Antibody variants against a bacterial acyl-CoA thioester hydrolase

The target is an acyl-CoA thioester hydrolase from Gammaproteobacteria: MGHINNTVLPMWFESARSGIFQIFNPGLDLAKWNLILRKIDVDFLAQTYYEYPAQVRTRIGHIGQSSFVVEHELWQRDQKTATGSAVMIFFDYNTQQKLEIPADIRAELQKLS

The starting antibody Fv, numbered sequentially along each chain: VH: QVQLQESGPGLVKPSQTLSLTCSFSGFPLPGNIPGIGWIRQPSGKGLEWLAHISGDDVKNYNPSLKSRLTISKDTSKNQVSLKITSVTAADTAVYFCARLFPPFRVFDSWGQGTLVTVSS VL: DIQMTQSTSSLSASVGDRVTITCRASQSISNRLNWYQQKPGKAVKLLIYWAKTLNSGVPSRFSGSGSGTDYTLTISSLQQEDFATYFCQQGFSLPFTFGQGTKLEIK

All structures and binding outcomes here are computed predictions, and none has been measured.

What happens when heavy-chain p.Pro28Gln and p.Pro103Leu are made together? Pro28, in CDR-H1, lies against target Tyr93 and Gln96, and Pro103, in CDR-H3, against target Phe21 and Trp33. The mutant ranks lower than the start, which remains the baseline. No reliable pose emerges. Losing two rigid prolines may loosen the loops, but neither replacement can be blamed alone.

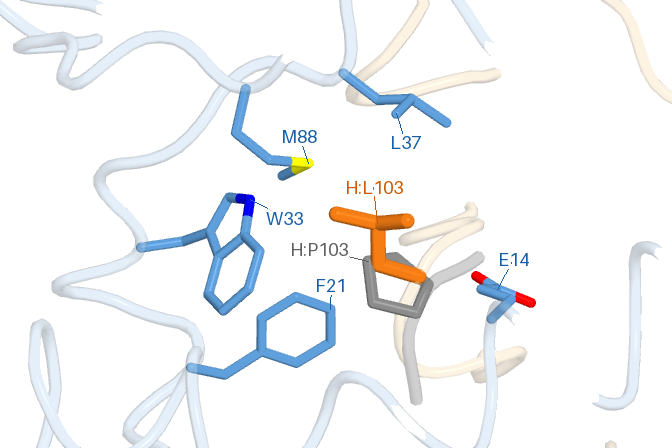
Heavy-chain p.Pro103Leu, with the old side chain gray, the new one orange, and target residues including Phe21 and Trp33 blue. Each close-up shows one of several predicted models, with close polar atoms joined by dashes; the discussion ignores those that don't recur across predictions.

How about heavy-chain p.Phe104Val with light-chain p.Ser93Leu? Phe104 contacts target Phe21, Leu28, Leu30 and Trp33, while Ser93, in CDR-L3, grazes target Met11. This pair ranks higher and becomes the baseline. Val104 keeps target Leu30 and Trp33, Leu93 reaches target Val8, and heavy-chain Ile33 loses target Leu37. The added hydrophobic contact may help, or valine may simply fit better.

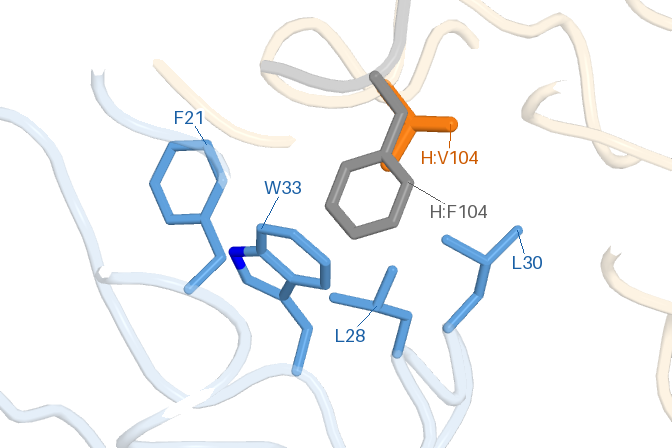
Heavy-chain p.Phe104Val beside target Phe21, Leu28, Leu30 and Trp33.

What does heavy-chain p.Pro34Leu do, where the CDR-H1 proline only brushes target Tyr93? It ranks higher and is carried forward. Leu34 makes no lasting contact, heavy-chain Asn32 stops packing against target Leu37, and heavy-chain Arg105 loses hydrogen bonds to target Ser15 and the Met11 backbone. The contacts do not explain this gain.

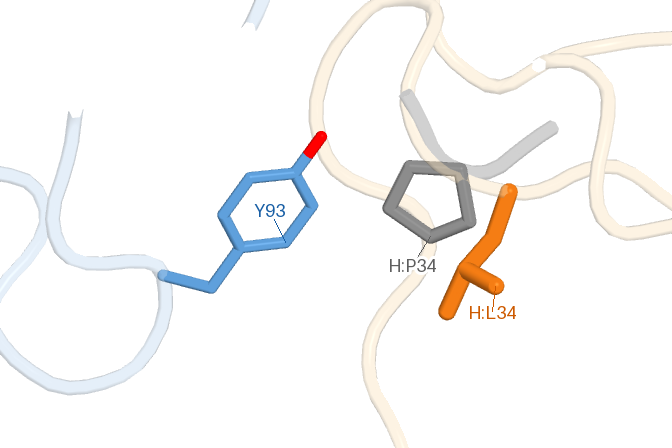
Heavy-chain p.Pro34Leu near target Tyr93.

Where do heavy-chain p.Phe101Glu and light-chain p.Leu93Ala take us? Phe101 rests on target Leu30 and Trp33, and Leu93 now sits against target Met11. The mutant ranks far lower and cannot be placed reliably. Burying a charge against hydrophobic residues is probably costly, though trimming the leucine may contribute.

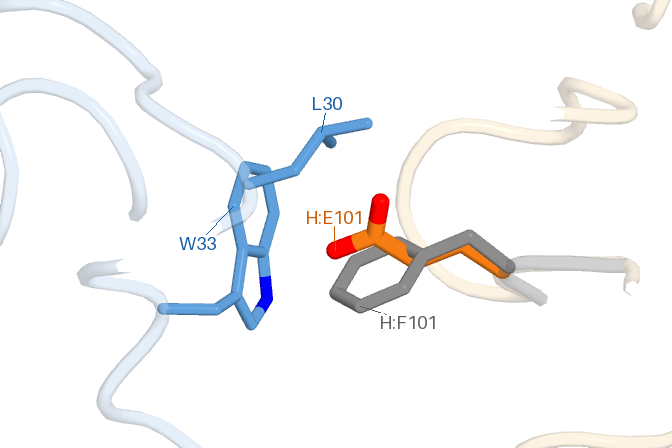
Heavy-chain p.Phe101Glu, laid onto the earlier design's pose, with target Leu30 and Trp33.

What would you expect from heavy-chain p.Ile33Val and p.Pro103Met? Ile33 touches target Ile36 and Tyr93, and Pro103 touches target Trp33. The rank is about the same, so the baseline stays. Val33 adds target Trp33, Met103 adds target Phe21, Ile36, Leu37 and Met88, and neighbouring residues gain contacts too. Touching more of the target need not improve predicted binding.

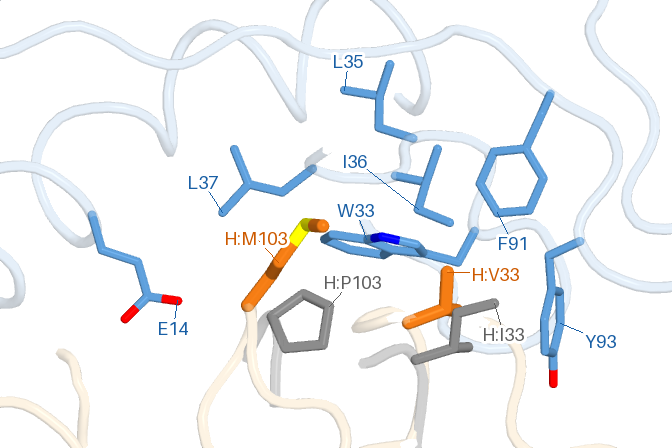
Heavy-chain p.Pro103Met and p.Ile33Val among target Trp33, Ile36, Leu37 and Tyr93.

Heavy-chain Arg105 leans on target Met11 and forms a salt bridge with target Glu14, so what follows from p.Arg105Glu? The mutant ranks lower. Glu105 has no stable hold on the target, most likely because an attractive charge pair has become a repulsive one.

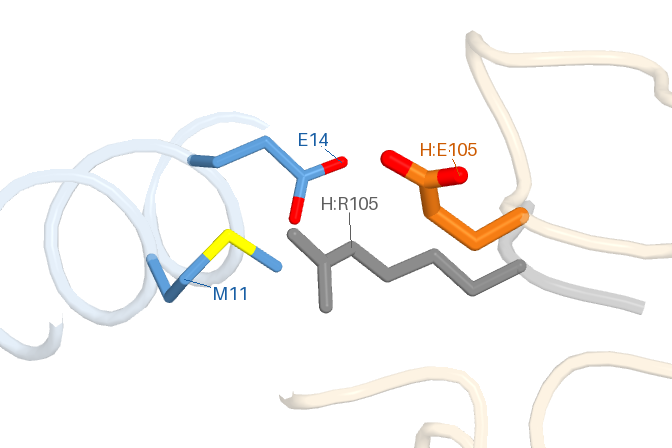
Heavy-chain p.Arg105Glu with target Met11 and Glu14.

And heavy-chain p.Val106Glu, at a CDR-H3 residue that scarcely meets target Leu30? This single replacement ranks far lower, with no trustworthy pose. So slight a contact hardly explains the drop. Perhaps valine supports the loop's shape, or a charge is poorly tolerated beside that leucine.

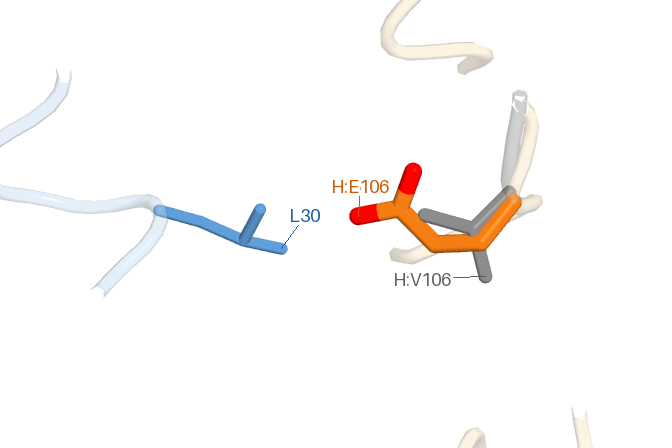
Heavy-chain p.Val106Glu, laid onto the earlier design's pose, near target Leu30.

How does CDR-L3 respond to light-chain p.Phe92Leu and p.Leu93Gly? Phe92 contacts target Trp12, and Leu93 target Met11. The result ranks lower. Leu92 shifts to Met11, Gly93 makes no lasting contact, and heavy-chain Arg105 leaves Met11, although heavy-chain Pro30 gains target Gln96. The smaller residues probably cover this hydrophobic stretch of helix less well.

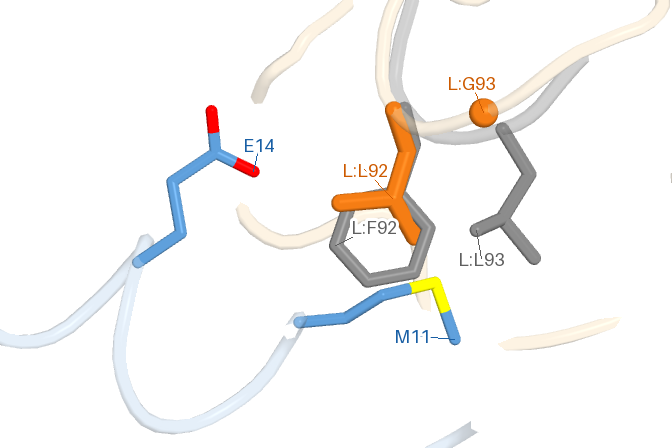
Light-chain p.Phe92Leu and p.Leu93Gly near target Met11 and Glu14, with the old binder laid onto the new pose.

What if heavy-chain p.Phe101Leu accompanies p.Pro103Leu? Both old residues touch target Trp33, and Phe101 also meets target Leu30. The mutant ranks lower. Leu101 keeps only Leu30, while Leu103 reaches target Phe21, Ile36 and Leu37. Neither now touches Trp33, a loss that may outweigh the contacts gained here and elsewhere.

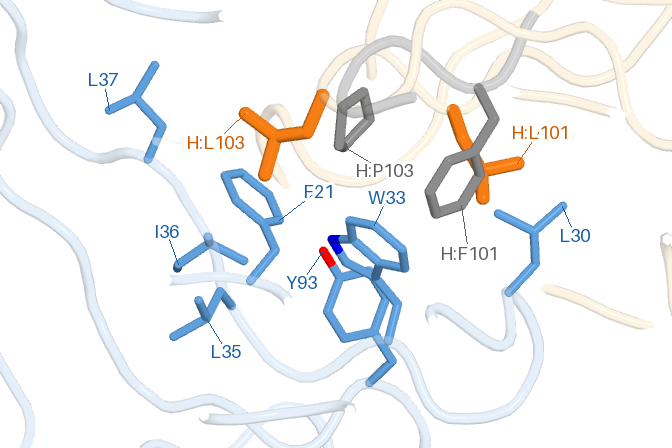
Heavy-chain p.Pro103Leu and p.Phe101Leu among target Phe21, Leu30, Trp33, Ile36 and Leu37.

What comes of heavy-chain p.Asn32Ile and p.Asp108Trp? Asn32 hydrogen-bonds to the backbone of target Leu37, and Asp108, in CDR-H3, lies against target Leu30. This mutant ranks higher and is the new baseline. Ile32 has no steady partner, while Trp108 covers target Leu30 and Ala31. An aromatic ring plausibly suits that nonpolar patch better than a carboxylate, though the two replacements are not tested separately.

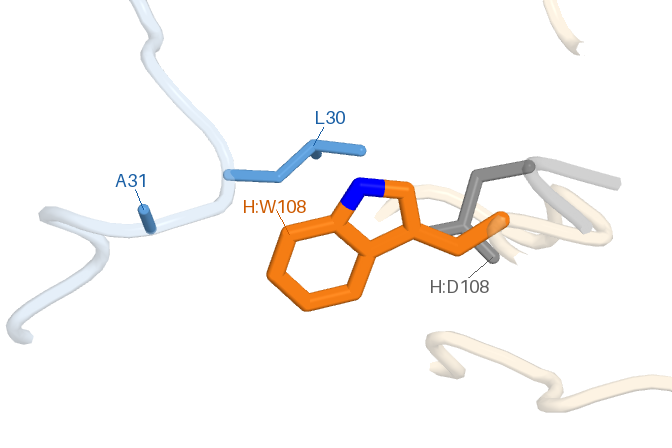
Heavy-chain p.Asp108Trp beside target Leu30 and Ala31.

How do heavy-chain p.Ile33Tyr and light-chain p.Trp50Tyr fare? Ile33 contacts target Ile36 and Tyr93, while Trp50, in CDR-L2, spans target Phe21, Leu28 and Trp33. Together they rank lower. Tyr33 keeps its partners and hydrogen-bonds to the target Leu37 backbone, and heavy-chain Val106 settles against target Leu30. Tyr50, however, loses Phe21, which suggests that tryptophan's larger ring fills this site better.

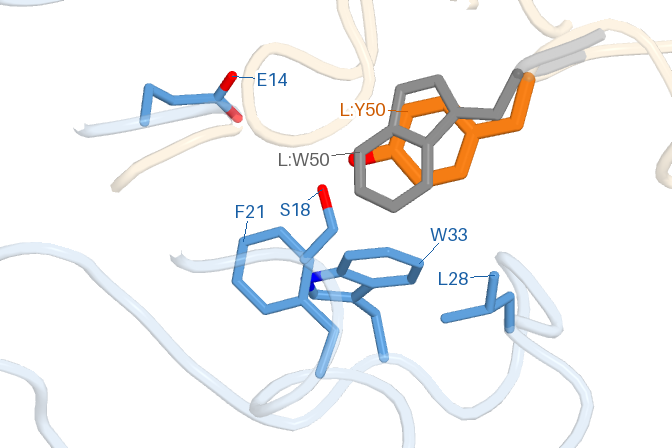
Light-chain p.Trp50Tyr with target Phe21, Leu28 and Trp33.

What about heavy-chain p.Pro30Ala and p.Gly31Arg, where both CDR-H1 residues just skim target Gln96? The rank is essentially unchanged, and neither replacement is kept. Ala30 makes no lasting contact and Arg31 only grazes Gln96, so this edge of the interface seems to contribute little.

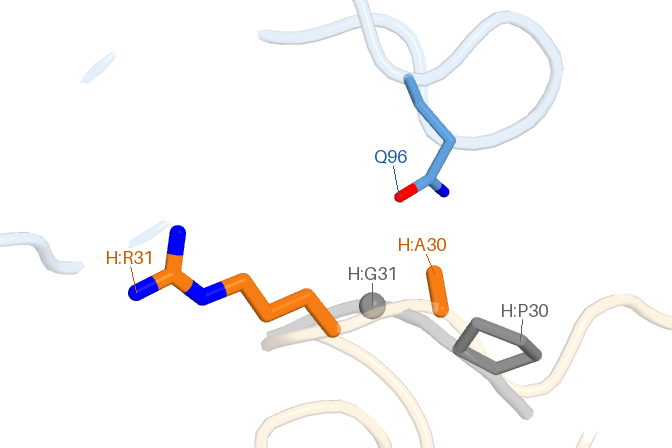
Heavy-chain p.Gly31Arg and p.Pro30Ala near target Gln96.

What if heavy-chain p.Phe101Leu is paired with light-chain p.Arg32Leu? Phe101 now touches target Leu30, Trp33 and Tyr93. Arg32, in CDR-L1, forms a salt bridge with target Glu14, rests on Ser15 and hydrogen-bonds to Ser18. The mutant ranks far lower and has no dependable pose. Leucine cannot make arginine's polar bonds, which probably compounds the loss of the aromatic ring.

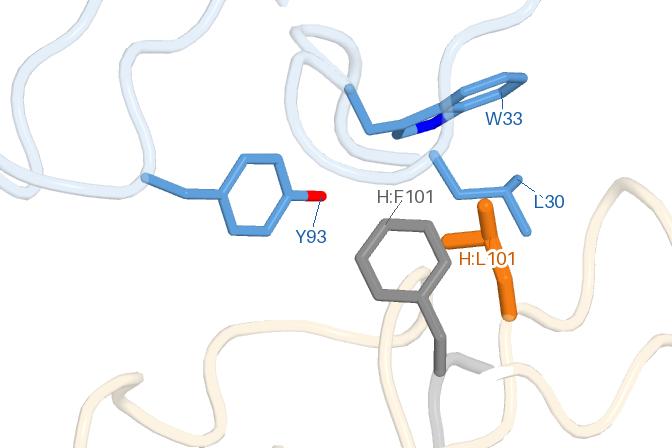
Heavy-chain p.Phe101Leu with target Leu30, Trp33 and Tyr93.

Where would you place heavy-chain p.Pro103Met with p.Trp108Asp? Pro103 meets target Trp33, and Trp108 covers target Leu30 and Ala31. It ranks lower than the baseline. Met103 adds target Phe21 and Ile36, while Asp108 keeps only Leu30. Since the earlier mutant containing Met103 holds its rank, losing tryptophan is the likelier cause.

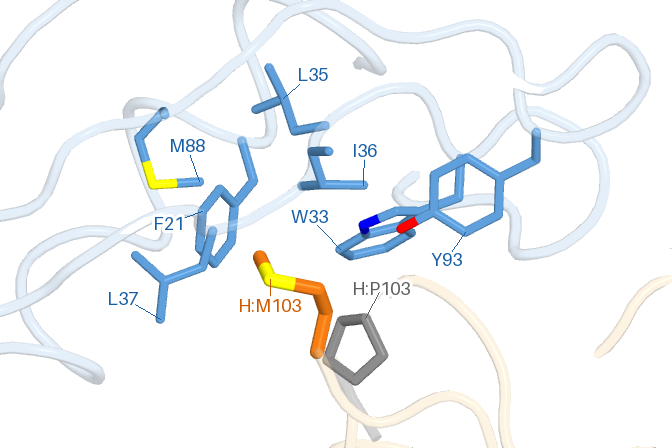
Heavy-chain p.Pro103Met among target Phe21, Trp33 and Ile36.

What results from heavy-chain p.Pro103Ser and light-chain p.Arg32Glu? Pro103 sits on target Trp33, and Arg32 engages target Glu14, Ser15 and Ser18. The pair ranks far lower, and its placement is uncertain. Glutamate would presumably repel Glu14, while serine may leave CDR-H3 more flexible and less hydrophobic.

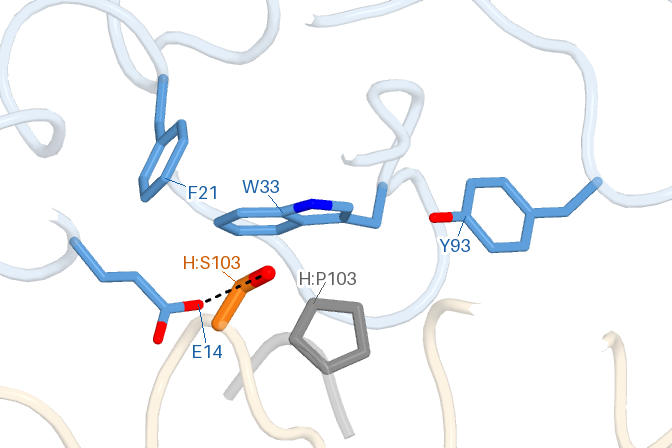
Heavy-chain p.Pro103Ser with target Glu14, Phe21, Trp33 and Tyr93.

How does the design take heavy-chain p.Val106Trp with light-chain p.Trp50Ile? Val106 lightly touches target Leu30, and Trp50 lies across target Phe21, Leu28 and Trp33. The mutant ranks far lower, without a reliable pose. Tryptophan may crowd the valine's space, isoleucine may leave the hydrophobic patch uncovered, or both.

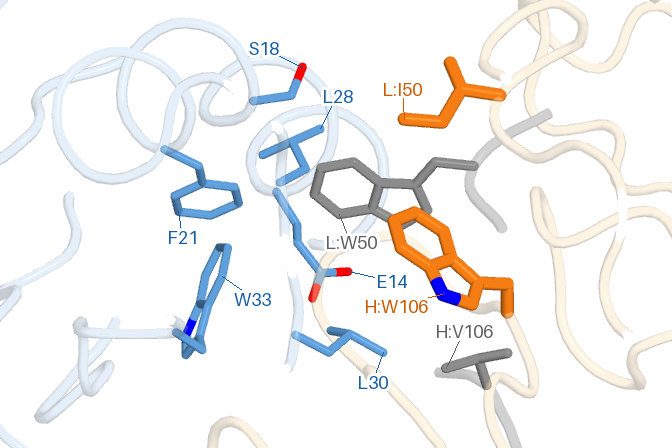
Light-chain p.Trp50Ile and heavy-chain p.Val106Trp near target Phe21, Leu28, Leu30 and Trp33.

What do light-chain p.Ser30His and p.Arg32Ser bring? Ser30 brushes target Ser15, while Arg32 holds target Glu14, Ser15 and Ser18. This combination ranks lower. His30 hydrogen-bonds to target Trp12 and lies against it and Ser15, but Ser32 has no stable contact. The histidine apparently cannot make up for arginine's reach and charge.

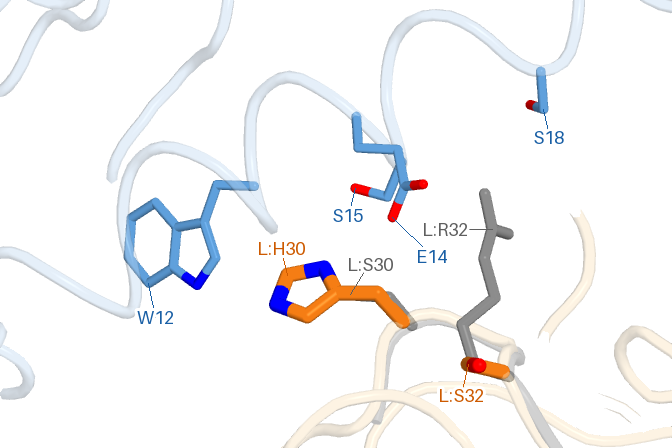
Light-chain p.Ser30His and p.Arg32Ser beside target Trp12, Glu14, Ser15 and Ser18.

The best design overall carries heavy-chain p.Asn32Ile, p.Pro34Leu, p.Phe104Val and p.Asp108Trp, with light-chain p.Ser93Leu. It ranks far higher than the start, and its interface is predicted with confidence.

Its sequence is: VH: QVQLQESGPGLVKPSQTLSLTCSFSGFPLPGIILGIGWIRQPSGKGLEWLAHISGDDVKNYNPSLKSRLTISKDTSKNQVSLKITSVTAADTAVYFCARLFPPVRVFWSWGQGTLVTVSS VL: DIQMTQSTSSLSASVGDRVTITCRASQSISNRLNWYQQKPGKAVKLLIYWAKTLNSGVPSRFSGSGSGTDYTLTISSLQQEDFATYFCQQGFLLPFTFGQGTKLEIK

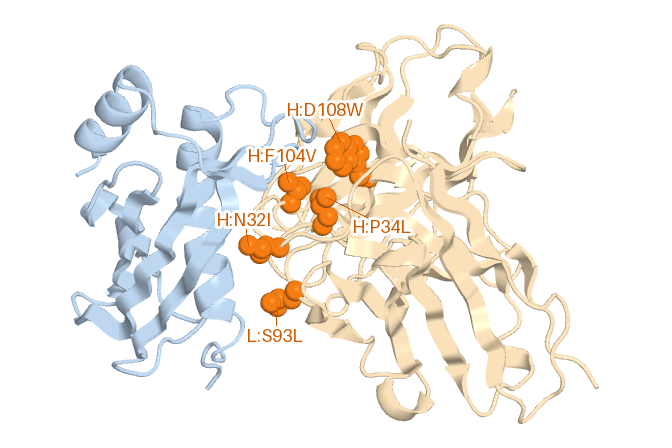
The whole final complex, with the target pale blue, the binder pale orange, and side chains that differ from the start as orange spheres.

What, then, does this target want? The predictions favor hydrophobic cover over target Phe21, Leu28, Leu30, Ala31 and Trp33. Aromatic rings supply it at heavy-chain Phe101 and Trp108 and light-chain Trp50, alongside compact heavy-chain Pro103 and Val104. Light-chain Tyr49 hydrogen-bonds to the backbone of target Leu28 and Leu30. Further nonpolar contacts join heavy-chain Ile33 to target Ile36 and Tyr93, and light-chain Phe92 to target Met11 and Trp12. Beside target Glu14, the predictions favor long, positive side chains, namely heavy-chain Arg105 and light-chain Arg32.

They disfavor glutamate at heavy-chain positions 105 and 106. Paired replacements, which are less conclusive, also argue against giving up light-chain Arg32 or shrinking the aromatics at heavy-chain 101 and 108 and light-chain 50 and 92. Contacts alone are an incomplete guide, since the predictions favor heavy-chain Leu34 and Val106 over the alternatives tried even though they touch the target little or not at all.